A phenylalanine stands out from the helical binding site on the target, a katanin p60 ATPase-containing subunit A1 MIT domain-containing protein from Obtectomera. Its large aromatic ring lies toward one end of the surface covered by an 81-residue minibinder. All structures and binding effects described here are computed, and none has been measured experimentally.

The target sequence is: MYAAGMTIMAVSVGEICENTKLAREMALMGNYESALVYYEGTVQMIHRLLITIADPTRKSKWQLVQKQMAREYEQLKATVATLQMFQHEGEKAITPLTSGKRHKNCCYSYIL

The starting binder sequence is: GQAEINRLRDEAERLLRETKEAIAAGKKSKDELIAMGFEALDAQRRWHFALKRAGREDEAQRVLEEIIETAKLIVEVMLSN

The predicted pose of the binder on its target:
């Protein structure tokens, strides 16, 4: 059990680098939803990697990478939060959250 | 009304222009440029919603497109070397 968990939790530097590249590329292309997913995943992968590092010098270097990626992630989130305000421009309209047709049957029924 | 909308437009356009000029000048830090970009974005947001309240949907949509371009500019600054 623990050996399989260690293998599953192992994170390669190659994966982190690939996801960082994808996150930045998606952000530059304006695909912010995808970019945020890659940033969040990258930050989590770096966190998992840091847990496994015993060498203090290597750990310190990855903590700097973690800080940089977390900063990029937070700055992108702030930009997207502003844009998301416009997704709610018709804030008086109630949007269906469950199954059913495009009509607001589920949301409006339980509210009323 | 119209005087308020003009004031909000002028403020948003000024802040965006200043941000672009500061980026081109290359004299400010990345953090300073990003802060300037967010100020411009917030001014554009106020302008957009003033147009919406006035029922000027086509103009509000055009400002939204400018907001999206400003967001792209901020991201480019974030990722510049």
């Amino acid at each position: 059990m623990y050996a399989a968990g260690m293998t599953i939790m192992a994170v390669s530097v190659g994966e982190i680098c690939e996801n960082t590249k994808l996150a930045r590329e998606m952000a530059l292309m304006g695909n912010y939803e995808s970019a945020l997913v890659y940033y969040e995943g990258t930050v989590q992968m770096i966190h998992r990697l840091l847990i496994t590092i015993a060498d203090p010098t290597r750990k310190s270097k990855w903590q700097l990478v973690q800080k940089q990626m977390a900063r990029e992630y937070e700055q992108l989130k702030a930009t997207v939060a502003t844009l998301q305000m416009f997704q709610h421009e018709g804030e008086k309209a109630i949007t269906p959250l469950t199954s059913g047709k495009r009509h607001k049957n589920c949301c409006y029924s339980y509210i009323l | 009304g119209q005087a308020e909308i003009n004031r909000l437009r002028d403020e948003a356009e000024r802040l965006l222009r200043e941000t672009k000029e500061a980026i081109a000048a290359g004299k400010k830090s990345k953090d300073e440029l990003i802060a300037m970009g967010f100020e411009a974005l917030d001014a554009q947001r106020r302008w957009h919603f003033a147009l919406k309240r006035a029922g000027r949907e086509d103009e509000a949509q055009r400002v939204l497109e400018e907001i999206i371009e400003t967001a792209k500019l901020i991201v480019e600054v974030m990722l510049s070397n």

That phenylalanine, target F86, is surrounded by R45, H48 and F49 from binder helix 2 and by L64 and I67 from helix 3. Helix 2 also follows the target's T82, T79, A78 and Q75, with a salt bridge from binder D31 to target R71, while helix 3 reaches the target's R24, A27, L28 and Y32. Each round mutates the best design so far, called the reference, and is judged against it.

Round 1 combines F38→W and K52→A, both in helix 2, and the modelled interaction gets weaker. In the reference, F38 rests against target A78 and T79, and K52 forms a salt bridge with target E89. The variant cannot be placed reliably, so either the bulkier ring or the missing charge could be responsible.

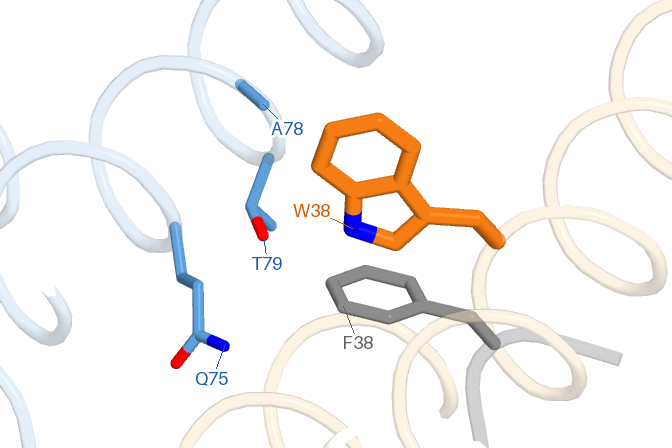
F38→W is shown near target Q75, A78 and T79, with the old side chain gray, the new one orange and target residues blue. Throughout, dashed lines are the polar contacts of just the one model drawn; a bond that most other predictions lack is treated as absent in the text.

In round 2, I34→E with A71→Q is predicted to diminish binding. I34 in helix 2 ordinarily meets target Q75, and A71 in helix 3 meets target L83. Both mutations put polar groups at packing positions, a plausible cost, although no dependable model of the complex emerges.

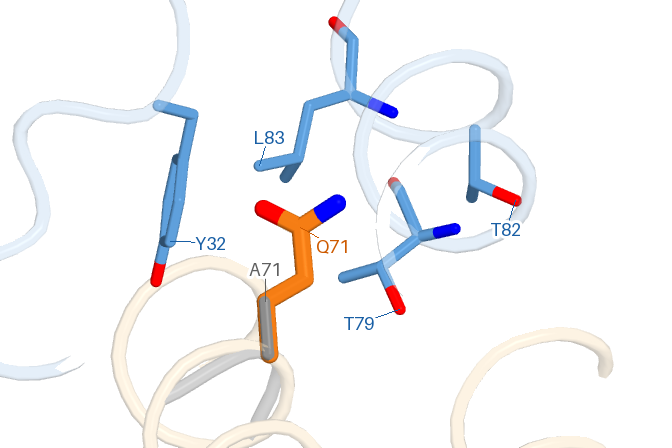
A71→Q is shown with target Y32, T79, T82 and L83, the variant overlaid on the earlier pose.

Round 3 makes F49→L alone, which is expected to reduce affinity. The original helix 2 ring lies against target F86. Leucine's placement is uncertain, but the result suggests that a branched aliphatic group substitutes poorly for a flat ring here.

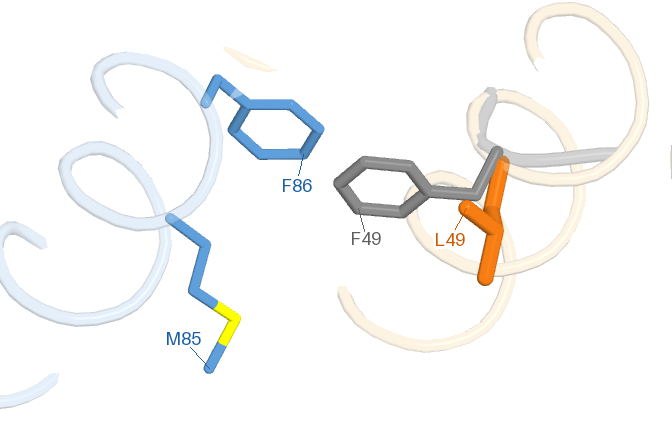
F49→L is shown with target M85 and F86, the variant overlaid on the earlier pose.

With V75→A in round 4, the modelled interaction weakens. V75 in helix 3 contacts target A27 and Y32. Alanine probably leaves this hydrophobic patch underfilled, though there is no trustworthy structure to confirm it.

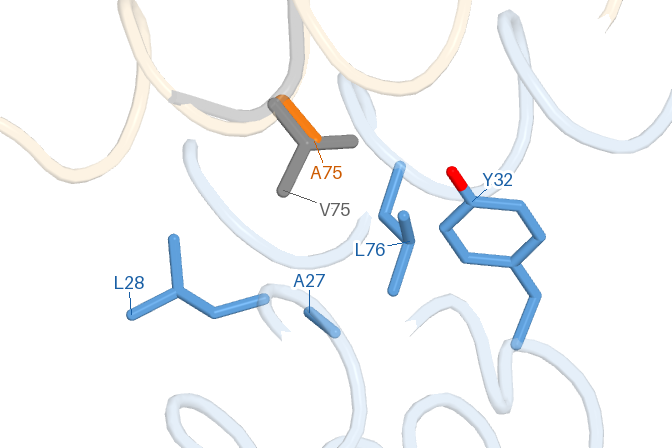
V75→A is shown with target A27, L28, Y32 and L76, the variant overlaid on the earlier pose.

Round 5 pairs F49→L with K72→L and is predicted to diminish binding. K72 in helix 3 only grazes target Y32, and the variant's binding mode is unresolved. Since removing the F49 ring beside target F86 is unfavorable by itself, little can be concluded about K72→L.

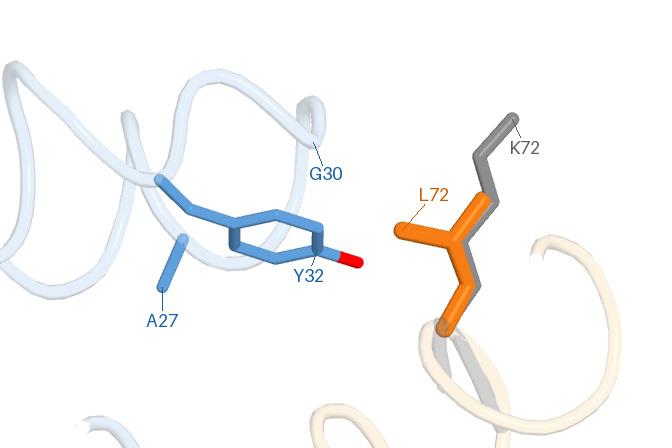
K72→L is shown with target A27, G30 and Y32, the variant overlaid on the earlier pose.

Round 6 introduces L41→R and R45→L in helix 2, leaving predicted affinity about the same. Position 41 trades packing against target T82 for a hydrogen bond to the target's A78 backbone, while position 45 moves from target M85 and F86 to T82. Binder I68 and I74 gain contacts with target L83 and T79, but binder K52 and I67 lose theirs with E89 and F86. Gains and losses appear to cancel, and the starting design remains the reference.

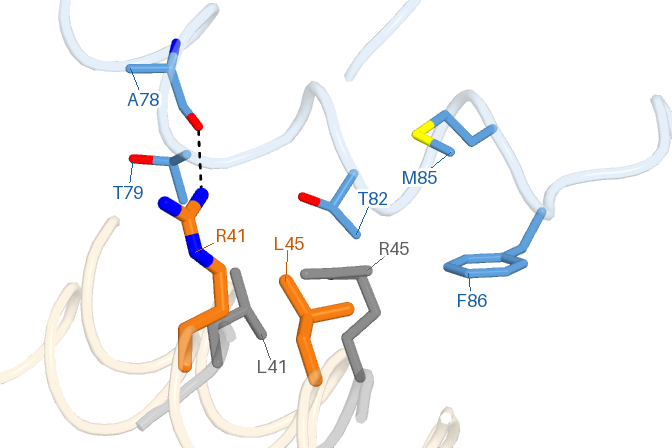
L41→R and R45→L are shown with target A78, T79, T82, M85 and F86.

In round 7, H48→Y is expected to enhance affinity. The helix 2 histidine touches target F86 and hydrogen-bonds to target E89. Tyrosine keeps only the F86 contact, and the salt bridge from binder K52 to E89 also disappears. A larger aromatic surface against F86 may be worth more than these polar interactions. Y48 is carried forward.

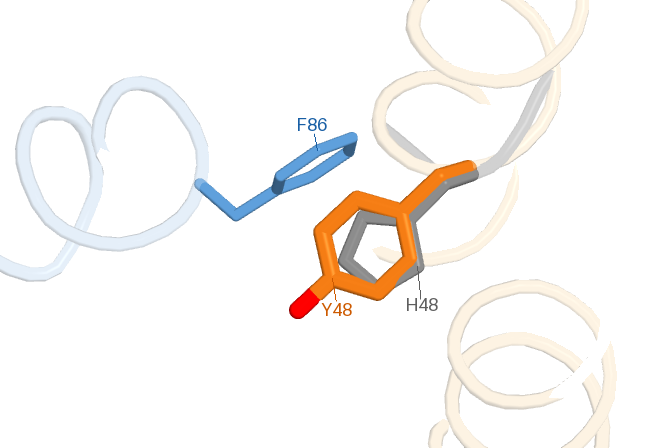
H48→Y is shown beside target F86, the old binder overlaid on the new pose.

E76→Q, in round 8, leaves the modelled interaction essentially unchanged and is not kept. Either side chain at this helix 3 position merely brushes target L28, so its charge seems to matter little.

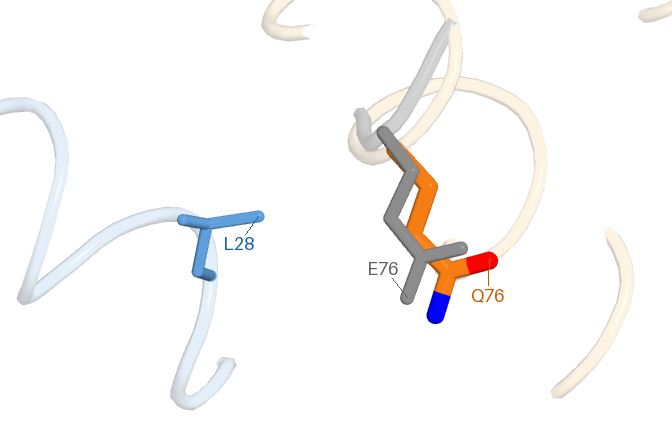
E76→Q is shown beside target L28.

Round 9 brings E65→M and A71→M into helix 3 and is predicted to diminish binding sharply. E65 has no persistent target partner, whereas A71 sits against target L83. No reliable complex is obtained. Together with round 2, this suggests little room for a long side chain at position 71, although neither round isolates it.

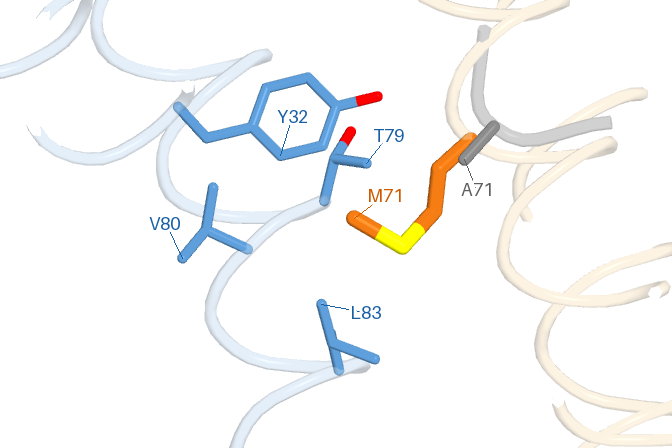
A71→M is shown with target Y32, T79, V80 and L83.

The modelled interaction gets stronger with L41→F in round 10. Leucine contacts target T82, while phenylalanine spans both T79 and T82. Threonine offers a methyl group as well as a hydroxyl, and the broader ring plausibly covers more of this partly nonpolar surface. F41 joins Y48 in the reference.

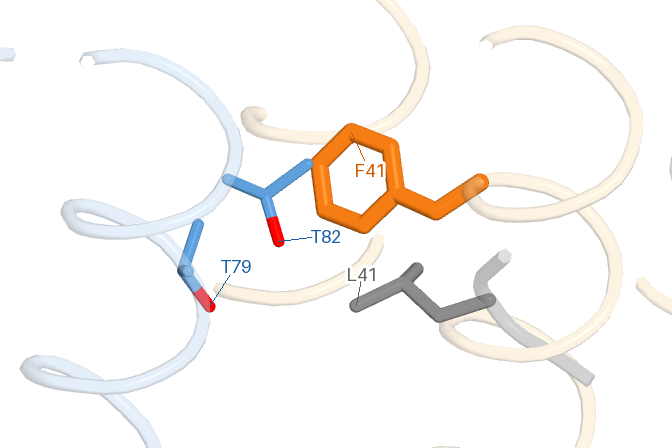
L41→F is shown with target T79 and T82.

Round 11 couples F38→E with the reversion Y48→H and is expected to reduce affinity. Glutamate replaces packing against target A78 and T79 with a hydrogen bond to Q75, H48 still meets target F86, and the binder shifts. Losing the ring at 38 and undoing the favorable tyrosine may both contribute.

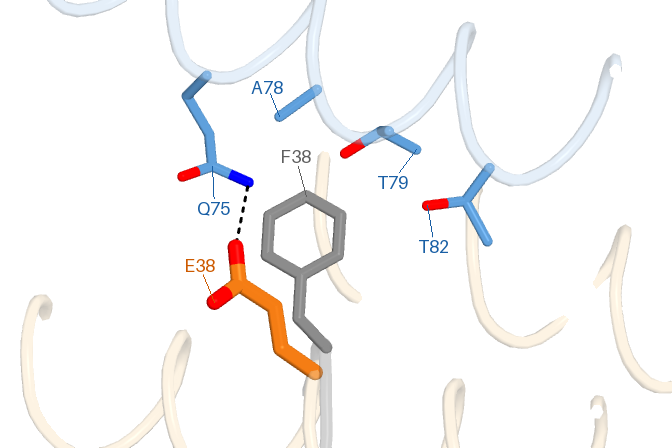
F38→E is shown with target Q75, A78, T79 and T82.

In round 12, F38→I makes the modelled interaction much weaker. Isoleucine branches next to the backbone and may be unable to reproduce the ring's reach over target A78 and T79. The variant has no credible bound arrangement against which to check this.

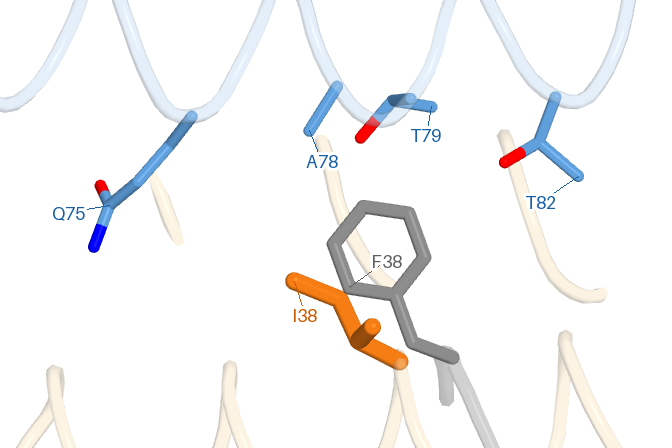
F38→I is shown with target Q75, A78, T79 and T82.

F38→L, in round 13's place among the nonpolar substitutions, is considered below; round 13 itself combines F41→I with V75→F and is expected to reduce affinity greatly. In the reference, F41 covers target T79 and T82, and V75 nestles among target A27, L28 and Y32. Lost coverage at one site or crowding at the other could explain the result, but the new contacts cannot be established.

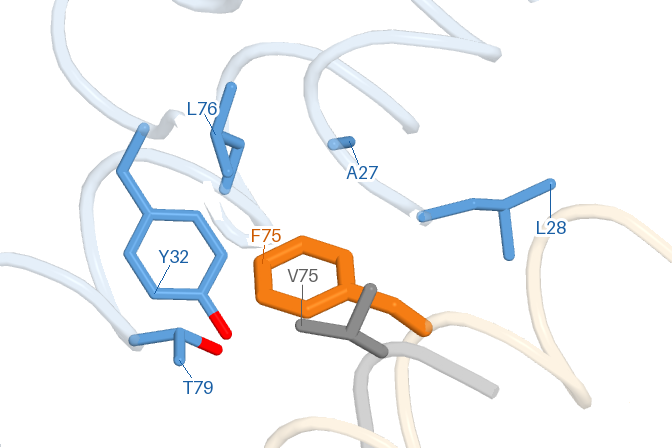
V75→F is shown with target A27, L28, Y32, L76 and T79.

Round 14 tests F38→L, which is predicted to diminish binding. Leucine retains the contact with target A78 but loses T79, suggesting that hydrophobicity without the ring's breadth is insufficient.

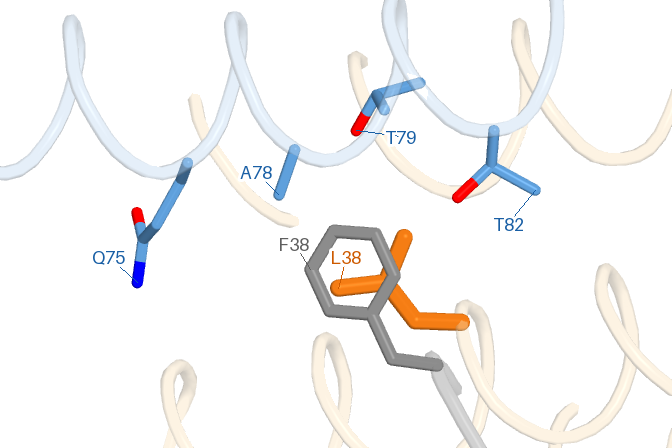
F38→L is shown with target Q75, A78, T79 and T82.

With F38→R in round 15, the modelled interaction also weakens. Arginine likewise touches target A78 without packing against T79. A long, flexible, charged chain apparently cannot replace the phenyl ring, and F38 stays.

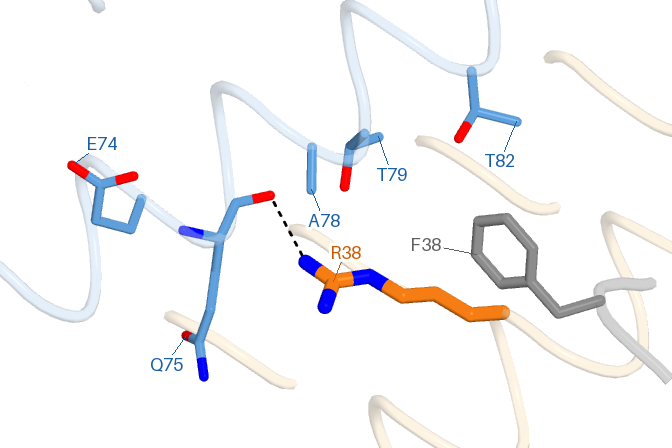
F38→R is shown with target E74, Q75, A78, T79 and T82.

Round 16 combines F49→H and I67→A and is predicted to boost binding greatly. Histidine preserves the phenylalanine's packing against target F86 and E89, while adding hydrogen bonds to E89 and to the backbone of target M85 and F86. The smaller A67 in helix 3 still touches F86, which binder F41 now reaches too, although binder M78 loses target L76. A ring that can hydrogen-bond and extra room around F86 may both help, but their effects are not separated. Both mutations enter the reference.

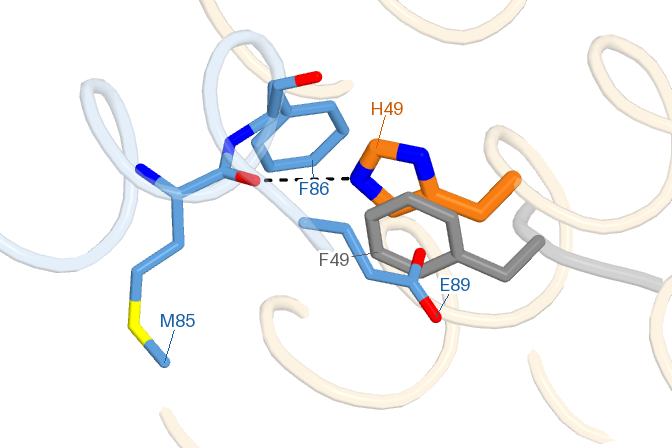
F49→H is shown with target M85, F86 and E89.

In round 17, the reversion F41→L leaves expected affinity roughly level. Leucine holds target T82 and F86 but gives up T79 and L83. The advantage of phenylalanine in round 10 therefore seems to depend on its surroundings. The reference retains F41.

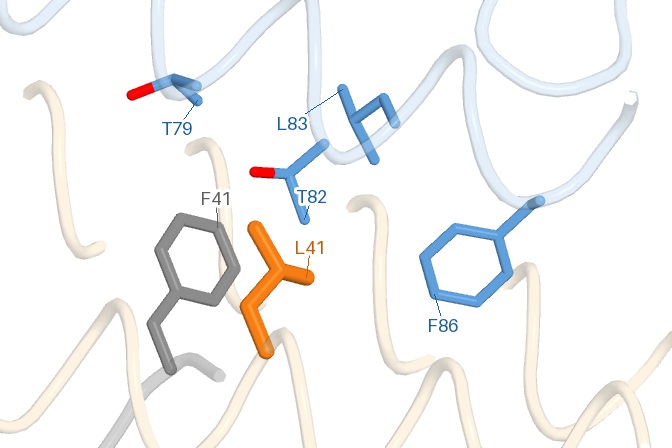
F41→L is shown with target T79, T82, L83 and F86.

Round 18 makes I23→L in helix 1 and G37→M in helix 2, which together are expected to enhance affinity. Neither position makes lasting contact with the target before or after, so contacts do not explain the gain. Replacing glycine might stabilize helix 2, but this is conjecture. Both mutations are kept.

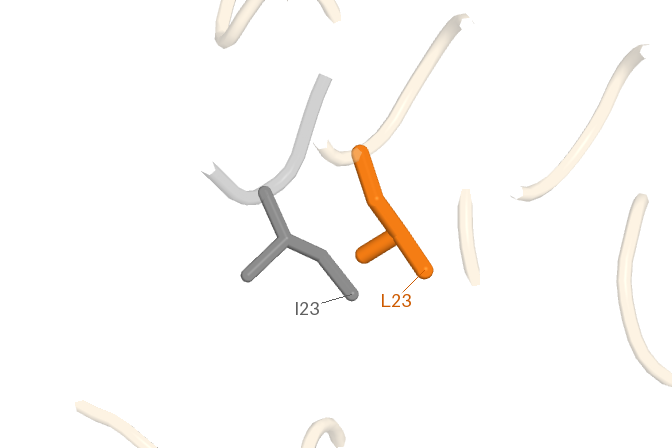
I23→L is shown with no target residue near enough to draw.

Round 19 pairs F41→Y with L79→F, and the modelled interaction gets far weaker. Tyrosine keeps the ring's packing and adds hydrogen bonds to the backbone of target T79 and L83. In helix 3, binder F79 adds target A27 and Y39 to the existing R24, L28 and E72 contacts. The salt bridge to target E89 passes from binder R53 to R45, binder M78 regains target L76, and binder A71 loses target L83. These contacts do not readily explain so large a decline, though burying a hydroxyl or accommodating extra bulk could be costly. Neither mutation is kept.

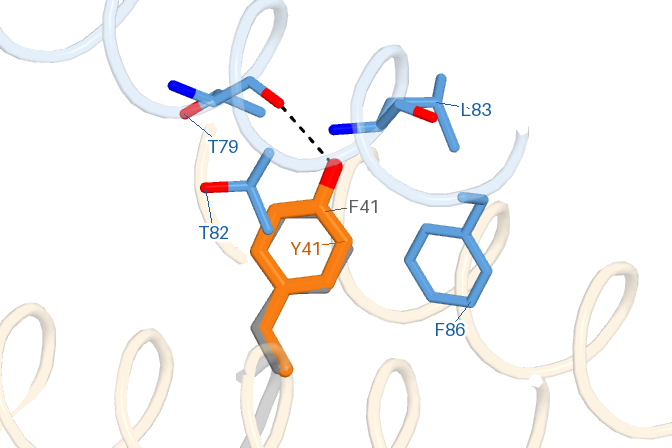
F41→Y is shown with target T79, T82, L83 and F86.

The best design overall comes from round 18. It carries I23→L, G37→M, L41→F, H48→Y, F49→H and I67→A, and is predicted to bind far more strongly than the starting design, through a confidently modelled interface.

Its sequence is: GQAEINRLRDEAERLLRETKEALAAGKKSKDELIAMMFEAFDAQRRWYHALKRAGREDEAQRVLEEAIETAKLIVEVMLSN

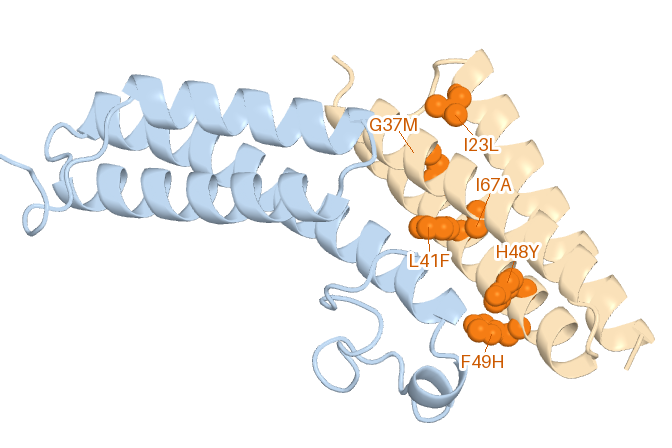
The final complex is shown with the target pale blue, the binder pale orange and side chains that differ from the start as orange spheres.

The predictions favor a binder that encloses target F86, here using F41, R45, Y48, H49, L64 and A67. Tyrosine is preferred to histidine at binder position 48, and a hydrogen-bonding histidine at 49 does well in combination with alanine at 67. Position 38 favors phenylalanine across target A78 and T79 over every alternative tried, while 41 suits phenylalanine or, in the later background, leucine. On helix 3, compact nonpolar residues appear to fit best, with A71 against target L83 and V75 against target A27 and L28, beside the packing of binder M78 and L79. Salt bridges from binder D31 and R53 to target R71 and E89 flank this core.

The predictions argue against aliphatic or charged replacements at 38, leucine at 49 and alanine at 75. On the less certain evidence of paired mutations, they also disfavor long side chains at 71, isoleucine at 41 with phenylalanine at 75, and tyrosine at 41 with phenylalanine at 79. They favor side chains whose shape fits the local surface over the simple addition of bulk or hydrogen bonds.